The target was a DUF1318 domain-containing protein from Gammaproteobacteria.

Target sequence: MNNTRKILTVLAFSFLLVPKTLATTLQEAKAEGIVGEQINGFVGLVVTSASAEILALIQGVNTQREQRYQEIANQNGITIEQVAAVAYERAVEATESGHYIQNASGEWIQK

Starting minibinder: MSLEEAAEIVFEAGEEGDLEAFASPDFKEGIRVAIREVKDLPRFRPYQDLAYEVAEADAEVILKYAPAVRQFGLLFFIYAQLDLYYRGDA

Predicted complex (target, then binder):
């Protein structure tokens, strides 16, 4: 049984090498171990470098998060840093097993 | 009671900070929802003992903790506002 699953996993990876879509979602990038949740409440690179597509994904996600954090901060008379700290807790809770999060020391660990 | 309803109720009660707000059964239920939602989250750990006590205490006792209840309610409200963002609704 385990050998059959290993063979199917290898074939699935082979099919992914020629994807029709080049658009990478945040969840896909997290599953590949390329991006993760930083302690500051924004996504960041787990790896040392990434494609222009991944960098654009990170920028887009973080721009949307910053806008939302700023709205909440303004509504509640607190700093964006305070909102982002709560957001990190939310993001870690929502992070799937095996995806990367940043611990208090700034180290990447898998959830 | 939903996470969003609980967060609004607890936040508003903390902002009002009076006997009527803290005596409300909805406030008590809201606190119990909050405990369930945040019990394992490190940022909420300093409020754990407070929240358990507030869930069971009379409003007059809760008044002694009103500033802490207000701070807890604010953090819980922020937490609840972020939920839809991480479910892909943002």
């Amino acid at each position: 049984m385990n050998n059959t699953r290993k063979i199917l996993t290898v074939l699935a990876f082979s099919f992914l090498l020629v994807p029709k879509t080049l658009a990478t979602t945040l969840q896909e990038a997290k599953a590949e171990g390329i991006v993760g949740e930083q302690i500051n409440g924004f996504v960041g690179l787990v790896v040392t470098s990434a494609s222009a597509e991944i960098l654009a994904l990170i920028q887009g996600v973080n721009t949307q998060r910053e806008q939302r954090y700023q709205e909440i901060a303004n509504q509640n008379g607190i700093t964006i840093e305070q909102v982002a700290a709560v957001a990190y807790e939310r993001a870690v809770e929502a992070t799937e097993s095996g995806h990367y999060i940043q611990n208090a020391s700034g180290e990447w660990i898998q959830k | 009671m939903s996470l969003e309803e609980a967060a609004e109720i607890v936040f508003e009660a903390g902002e009002e900070g009076d006997l009527e707000a803290f005596a409300s059964p909805d406030f008590k239920e809201g606190i119990r929802v909050a405990i369930r939602e945040v019990k394992d989250l490190p940022r909420f750990r300093p409020y754990q003992d407070l929240a358990y006590e507030v869930a069971e205490a009379d409003a007059e006792v809760i008044l002694k903790y009103a500033p802490a209840v207000r701070q807890f309610g604010l953090l819980f409200f922020i937490y609840a506002q972020l939920d839809l963002y991480y479910r892909g609704d943002a």

Every structure, and every call on whether a swap strengthened, weakened or maintained binding, was computed rather than measured.

The first trial, Asp83→Glu in the binder's fifth helix, scored below the starting design. The swap kept the negative charge and lengthened the side chain by a methylene. Neither version could be placed reliably on the target, so there were no contacts to explain the drop. The starting sequence remained the working design.

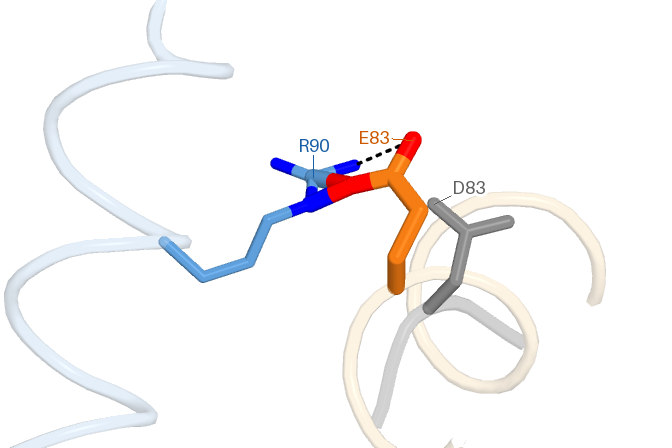
Asp83→Glu near target Arg90, with the old binder overlaid on the new pose, the old side chain in gray, the new one in orange and target residues in blue. Only one of the repeated predictions is pictured each time, with dashes for its possible hydrogen bonds; the text counts only contacts that most of the models share.

Arg43→Ser, in the fourth helix, was predicted to be advantageous and entered the working design. With arginine the binding mode had been uncertain, whereas the serine version hydrogen-bonded to target Glu89 through both backbone and side chain. Arginine might seem the natural partner for a glutamate, but a short hydroxyl side chain probably suited this close approach better.

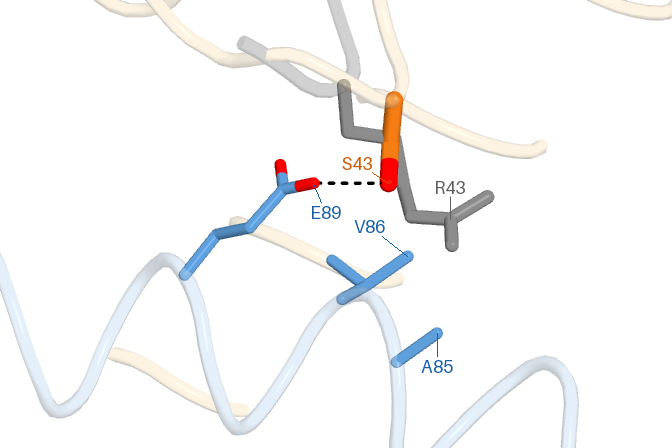
Arg43→Ser, shown with target Ala85, Val86 and Glu89.

For Tyr86→Phe, in the fifth helix, the predicted effect was strongly positive, and the swap was kept. Both rings lay against target Arg65, Ala87, Arg90 and Ala91, but tyrosine had also made a hydrogen bond to target Tyr69. Alanines and the aliphatic stems of arginines can form a fairly nonpolar surface, so burying the hydroxyl may have cost more in lost hydration than its hydrogen bond repaid.

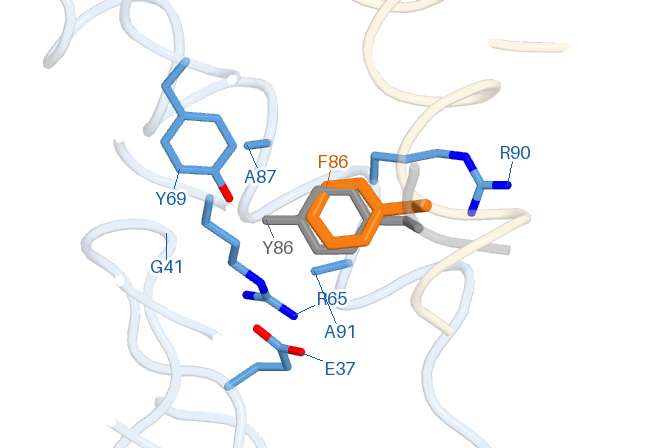
Tyr86→Phe among target residues including Arg65, Tyr69, Ala87, Arg90 and Ala91.

Ile78→Ala, earlier in the same helix, was expected to enhance affinity and was carried forward too. The binder's isoleucine had rested against target Ile72 and Ile78, while alanine only grazed those residues and target Asn76. Elsewhere, binder Phe44 and Leu75 gained contact with target Val86, and binder Gln81 formed a hydrogen bond to target Gln75. In exchange, binder Leu74 stopped packing against target Asn76, and binder Tyr85 lost a hydrogen bond to the backbone of target Arg65. Removing the branched side chain plausibly let the rest of the binding face settle more favorably.

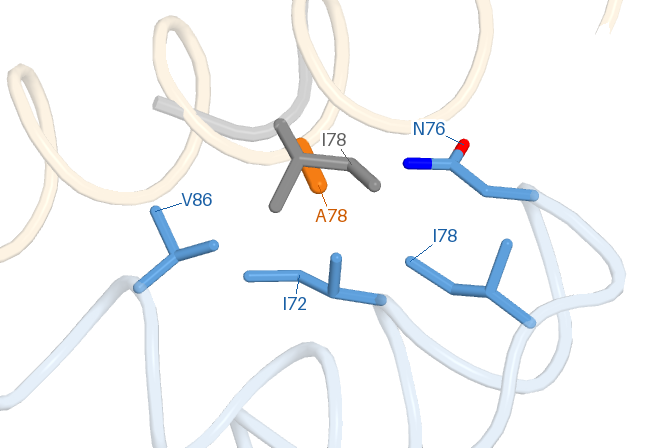
Binder Ile78→Ala opposite target Ile72, Asn76, Ile78 and Val86.

The next trial, Leu82→Phe in the fifth helix, scored far below the working design. Leucine had occupied a hydrophobic patch formed by target Tyr69, Ile72, Val83, Val86 and Ala87. Phenylalanine reached all of these plus target Arg90, and binder Leu74 regained its packing with target Asn76, but the binder shifted position. The ring was probably too bulky for the original fit, however good the longer list of contacts looked.

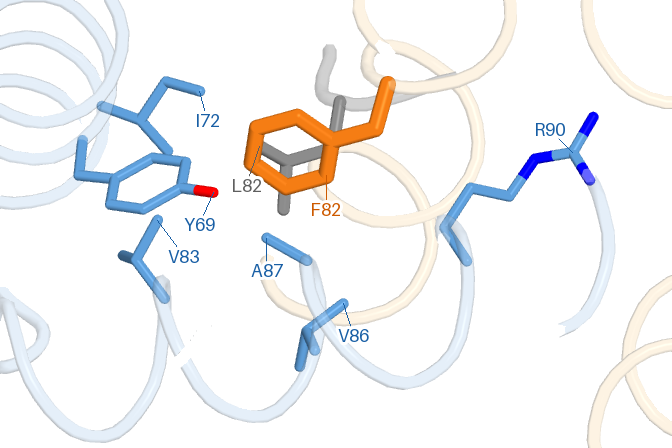
Leu82→Phe with target Tyr69, Ile72, Val83, Val86, Ala87 and Arg90.

Leu75→Pro was predicted to be severely damaging, and leucine stayed. This fifth-helix residue had leaned on target Val86, whereas proline made no lasting contact with the target. Proline also lacks the amide hydrogen that helical hydrogen bonding uses, so a distorted helix may have compounded the lost packing. A new hydrogen bond from binder Tyr79 to target Arg90 did not compensate.

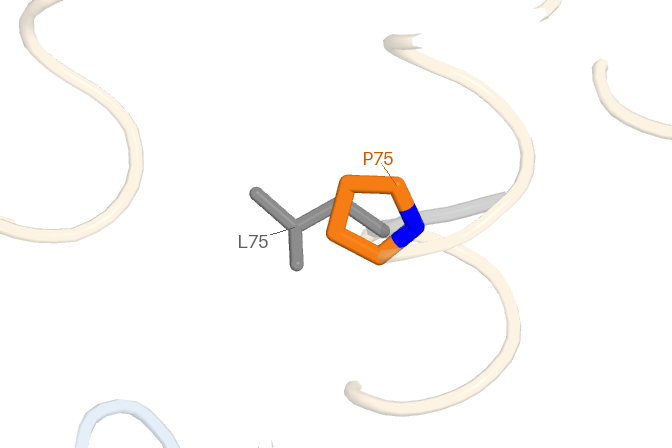
Leu75→Pro, with the old binder superimposed on the new pose and no target residue near enough to draw.

Leu82→Val was predicted to be tolerated, leaving the working design unchanged. Valine touched target Ala87 and Arg90, giving up leucine's contacts with target Tyr69, Ile72, Val83 and Val86. The contacts alone did not explain why this cost so little, though the site may accept an undersized aliphatic group more readily than an oversized ring.

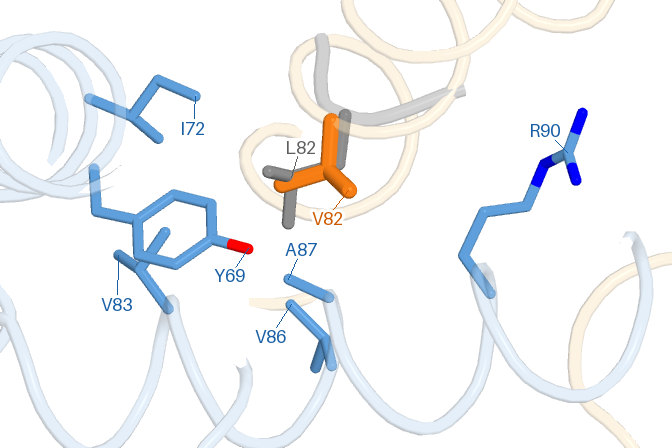
Leu82→Val beside target Tyr69, Ile72, Val83, Val86, Ala87 and Arg90.

At the same position, Leu82→Trp was far inferior by the score. Of leucine's target partners, the indole retained only Ala87, lying instead against Arg90, Ala91 and Ala94 as the binder moved. Binder Leu75, Asp83 and Tyr85 lost their packing with target Val86, Arg90 and Arg65, respectively, while binder Leu74, Tyr85 and Phe86 picked up target Asn76, Ile72 and Arg68. As with phenylalanine, a large aromatic seemed to force a poorer arrangement on the whole interface.

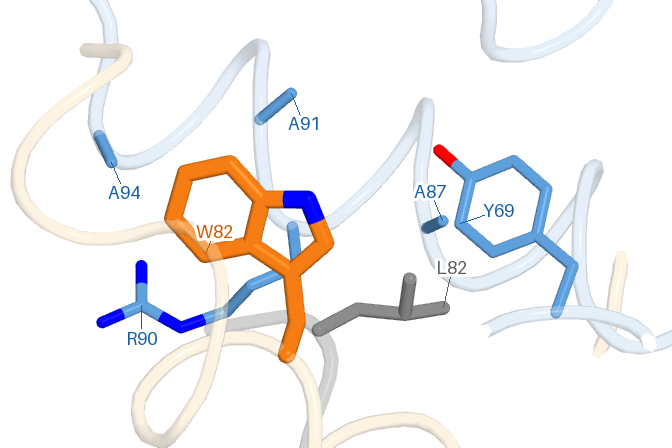
Leu82→Trp with target Tyr69, Ala87, Arg90, Ala91 and Ala94, the old binder overlaid on the new pose.

Back in the fourth helix, Ser43→Asp was expected to reduce affinity sharply, so serine was retained. Aspartate preserved the backbone hydrogen bond to target Glu89 and packed against that residue and target Ala85. However, it lost serine's side-chain hydrogen bond and put a negative charge next to the glutamate. Trading a donor for a repelling carboxylate was the likely cause.

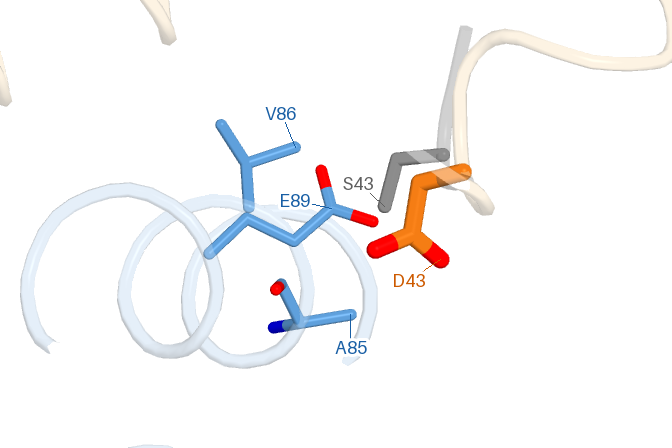
Ser43→Asp next to target Ala85, Val86 and Glu89.

Asp89→Glu, in the loop at the binder's C-terminal end, scored above the working design and was adopted. Both acids formed a salt bridge with target Arg65, but glutamate also made contact with target Leu26. Its extra methylene apparently supplied enough reach to add packing while keeping the charges paired.

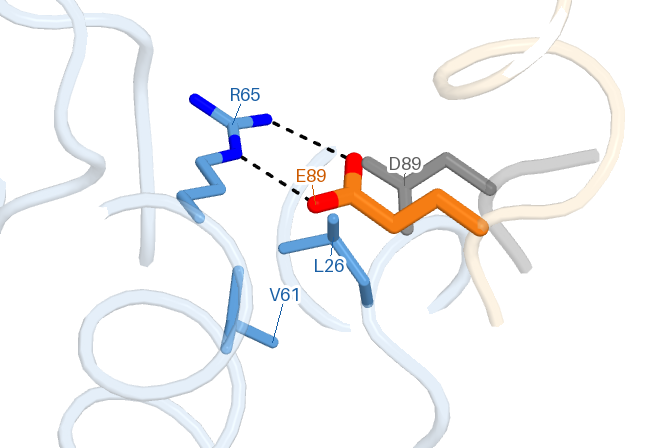
Binder Asp89→Glu with target Leu26, Val61 and Arg65.

The predicted effect of Tyr85→Phe, in the fifth helix, was neutral, and the working design kept tyrosine. Either ring lay along target Arg65 and Arg68. This suggested that the aromatic surface did the useful work here and the hydroxyl added little.

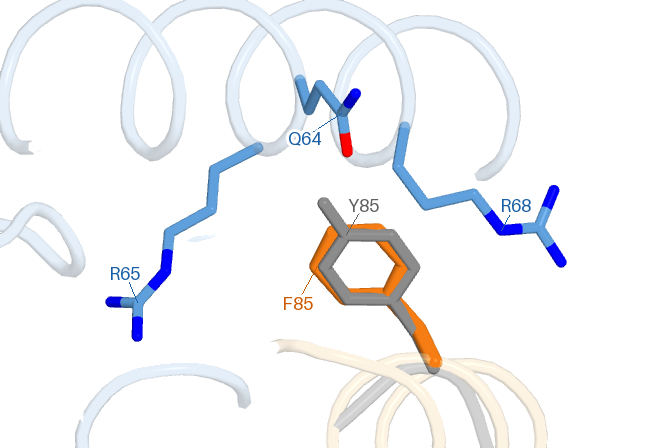
Tyr85→Phe alongside target Gln64, Arg65 and Arg68.

One residue along the binder, Phe86→Val was predicted to be damaging. Where phenylalanine had covered target Arg65, Ala87, Arg90 and Ala91, valine only brushed target Arg90 and Ala94. Binder Tyr79 gained a backbone hydrogen bond to target Arg90, and binder Tyr85 a hydrogen bond to target Arg65, without making up the difference. Valine was probably too short to fill the space the ring left.

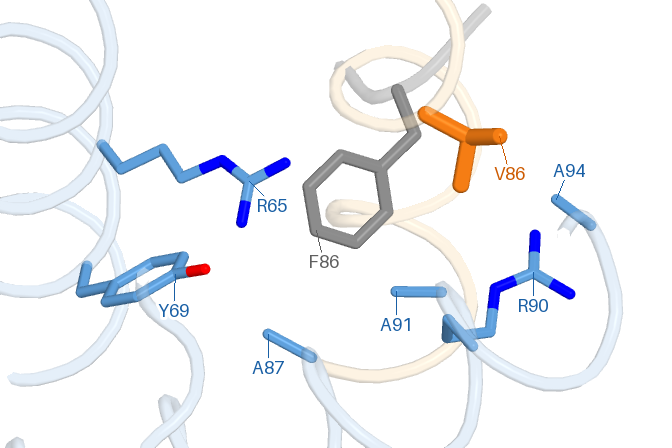
Binder Phe86→Val among target Arg65, Tyr69, Ala87, Arg90, Ala91 and Ala94.

Leu82→Lys had a strongly negative predicted effect. Lysine left leucine's hydrophobic patch and made only glancing contact with target Arg90, and the binder was displaced. Binder Gln81 lost its hydrogen bonds to target Gln75 and Asn76, and binder Leu41 came away from target Glu93. The new arrangement gave binder Tyr79 and Gln81 backbone hydrogen bonds to target Arg90 and set binder Leu84 against target Val86. The cost of burying a charge among nonpolar side chains most likely drove the rearrangement.

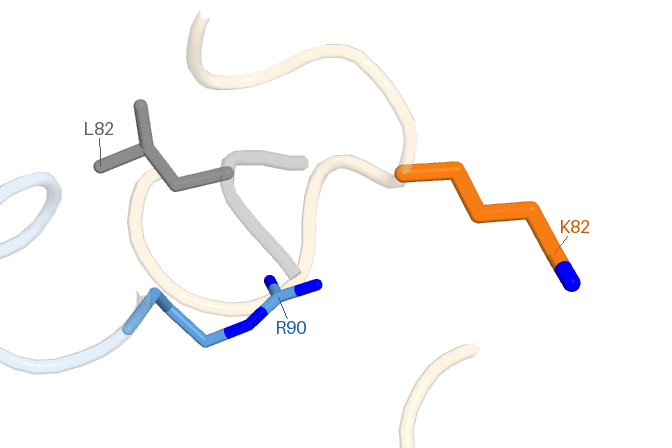
Leu82→Lys near target Arg90, with the old binder superimposed on the new pose.

Phe86→Leu scored about level with the working design and was not taken up. Leucine held on to target Ala87, Arg90 and Ala91, though not Arg65, and binder Leu74 lost its backbone hydrogen bond to target Asn76 and its contact with target Ile78. Set beside the valine trial, this implied that binder position 86 needed nonpolar reach more than aromaticity.

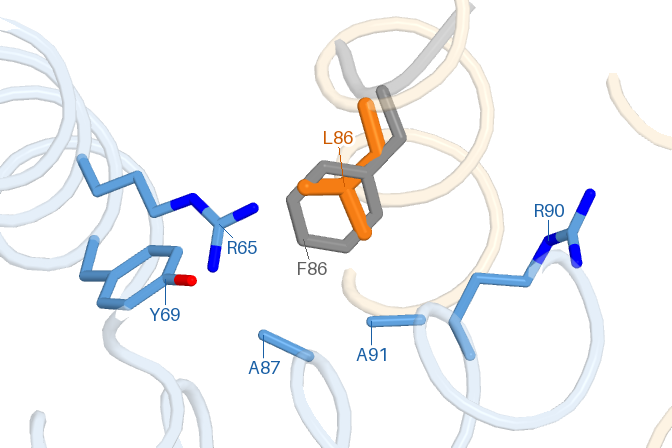
Phe86→Leu with target Arg65, Tyr69, Ala87, Arg90 and Ala91.

With Phe44→Arg, in the fourth helix, affinity was expected to be greatly reduced. Phenylalanine had sat against target Val86, but arginine found no stable partner, and binder Leu41 also lost touch with target Glu93. A flexible, charged side chain was presumably a poor cover for valine's methyl groups, even with target Glu89 nearby.

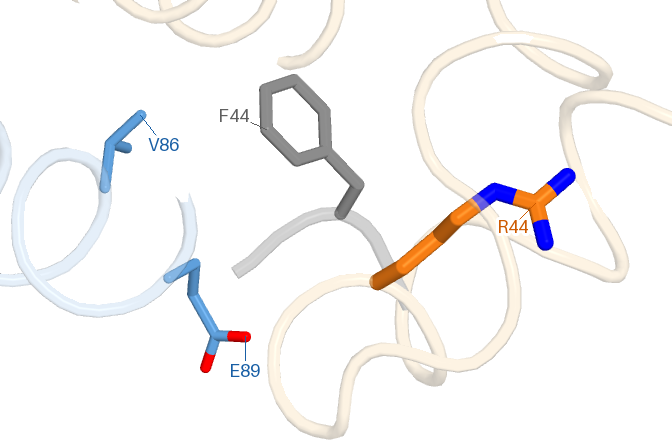
Phe44→Arg facing target Val86 and Glu89.

Phe86→Asn was inferior by the score, so phenylalanine again stayed. Asparagine scarcely reached target Arg90 and lost the ring's contacts with target Arg65, Ala87 and Ala91, although binder Tyr79 gained a backbone hydrogen bond to target Arg90. Being both short and polar, it appeared to offer little to this nonpolar surface.

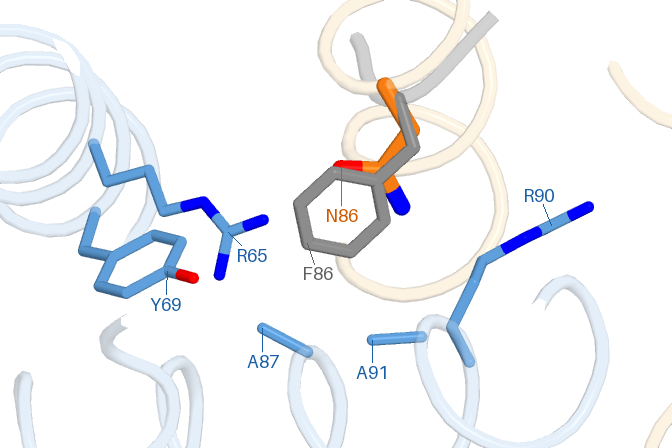
Phe86→Asn beside target Arg65, Tyr69, Ala87, Arg90 and Ala91.

Leu41→Phe, in the loop before the fourth helix, was predicted to make little difference, and leucine was kept. The ring preserved leucine's contacts with target Glu89 and Glu93 and added target Arg90. Meanwhile, binder Tyr79 lost its hydrogen bond to target Glu93, and binder Asp83 and Phe86 lost packing with target Arg90 and Ala91, respectively. The gain and the losses may simply have cancelled.

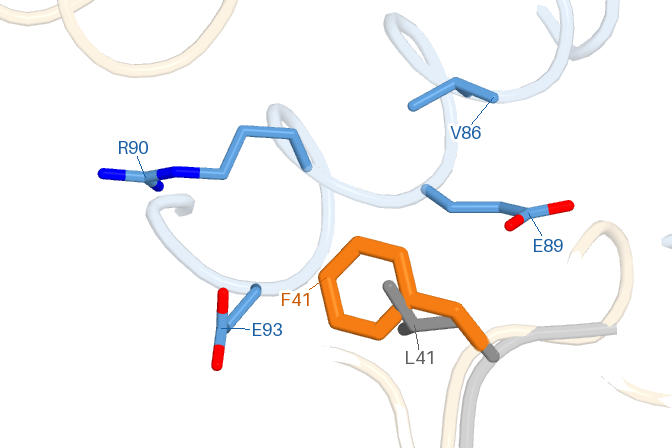
Leu41→Phe with target Val86, Glu89, Arg90 and Glu93.

The best design overall carried Arg43→Ser + Ile78→Ala + Tyr86→Phe + Asp89→Glu. It scored far above the start, and its interface was predicted with confidence.

Final sequence: MSLEEAAEIVFEAGEEGDLEAFASPDFKEGIRVAIREVKDLPSFRPYQDLAYEVAEADAEVILKYAPAVRQFGLLFFAYAQLDLYFRGEA

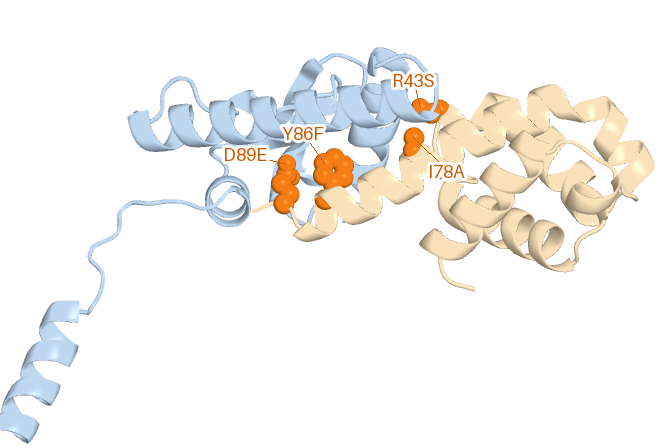
The whole final complex, with the target in pale blue, the binder in pale orange and the side chains that differ from the start as orange spheres.

Taken together, the predictions favored a binder that laid well-sized nonpolar side chains across the target's helices. Binder position 82, facing target Tyr69, Ile72, Val83, Val86 and Ala87, called for a modest aliphatic residue, leucine or valine. Position 86, over target Ala87, Arg90 and Ala91, did best with phenylalanine or leucine. Binder Phe44 and Leu75 supplied hydrophobic cover for target Val86, and alanine was preferred to isoleucine at binder position 78. Tyrosine or phenylalanine served equally at binder position 85, as did leucine or phenylalanine at 41.

Around that core, the predictions favored a small, neutral hydrogen-bond donor at binder position 43 for target Glu89, and glutamate at binder position 89 to reach target Arg65 and Leu26. Binder Asp83 formed a salt bridge with target Arg90, and glutamate had fared worse there, though before any reliable pose existed. The final model also had hydrogen bonds from binder Tyr79 to target Glu93, from binder Gln81 to target Gln75 and Asn76, and from the backbone of binder Leu74 to target Asn76, but those binder positions were never varied. The choices to avoid in the binder, by these predictions, were aromatic bulk or lysine at 82, tyrosine or short side chains at 86, arginine at 44, aspartate or arginine at 43, and proline at 75.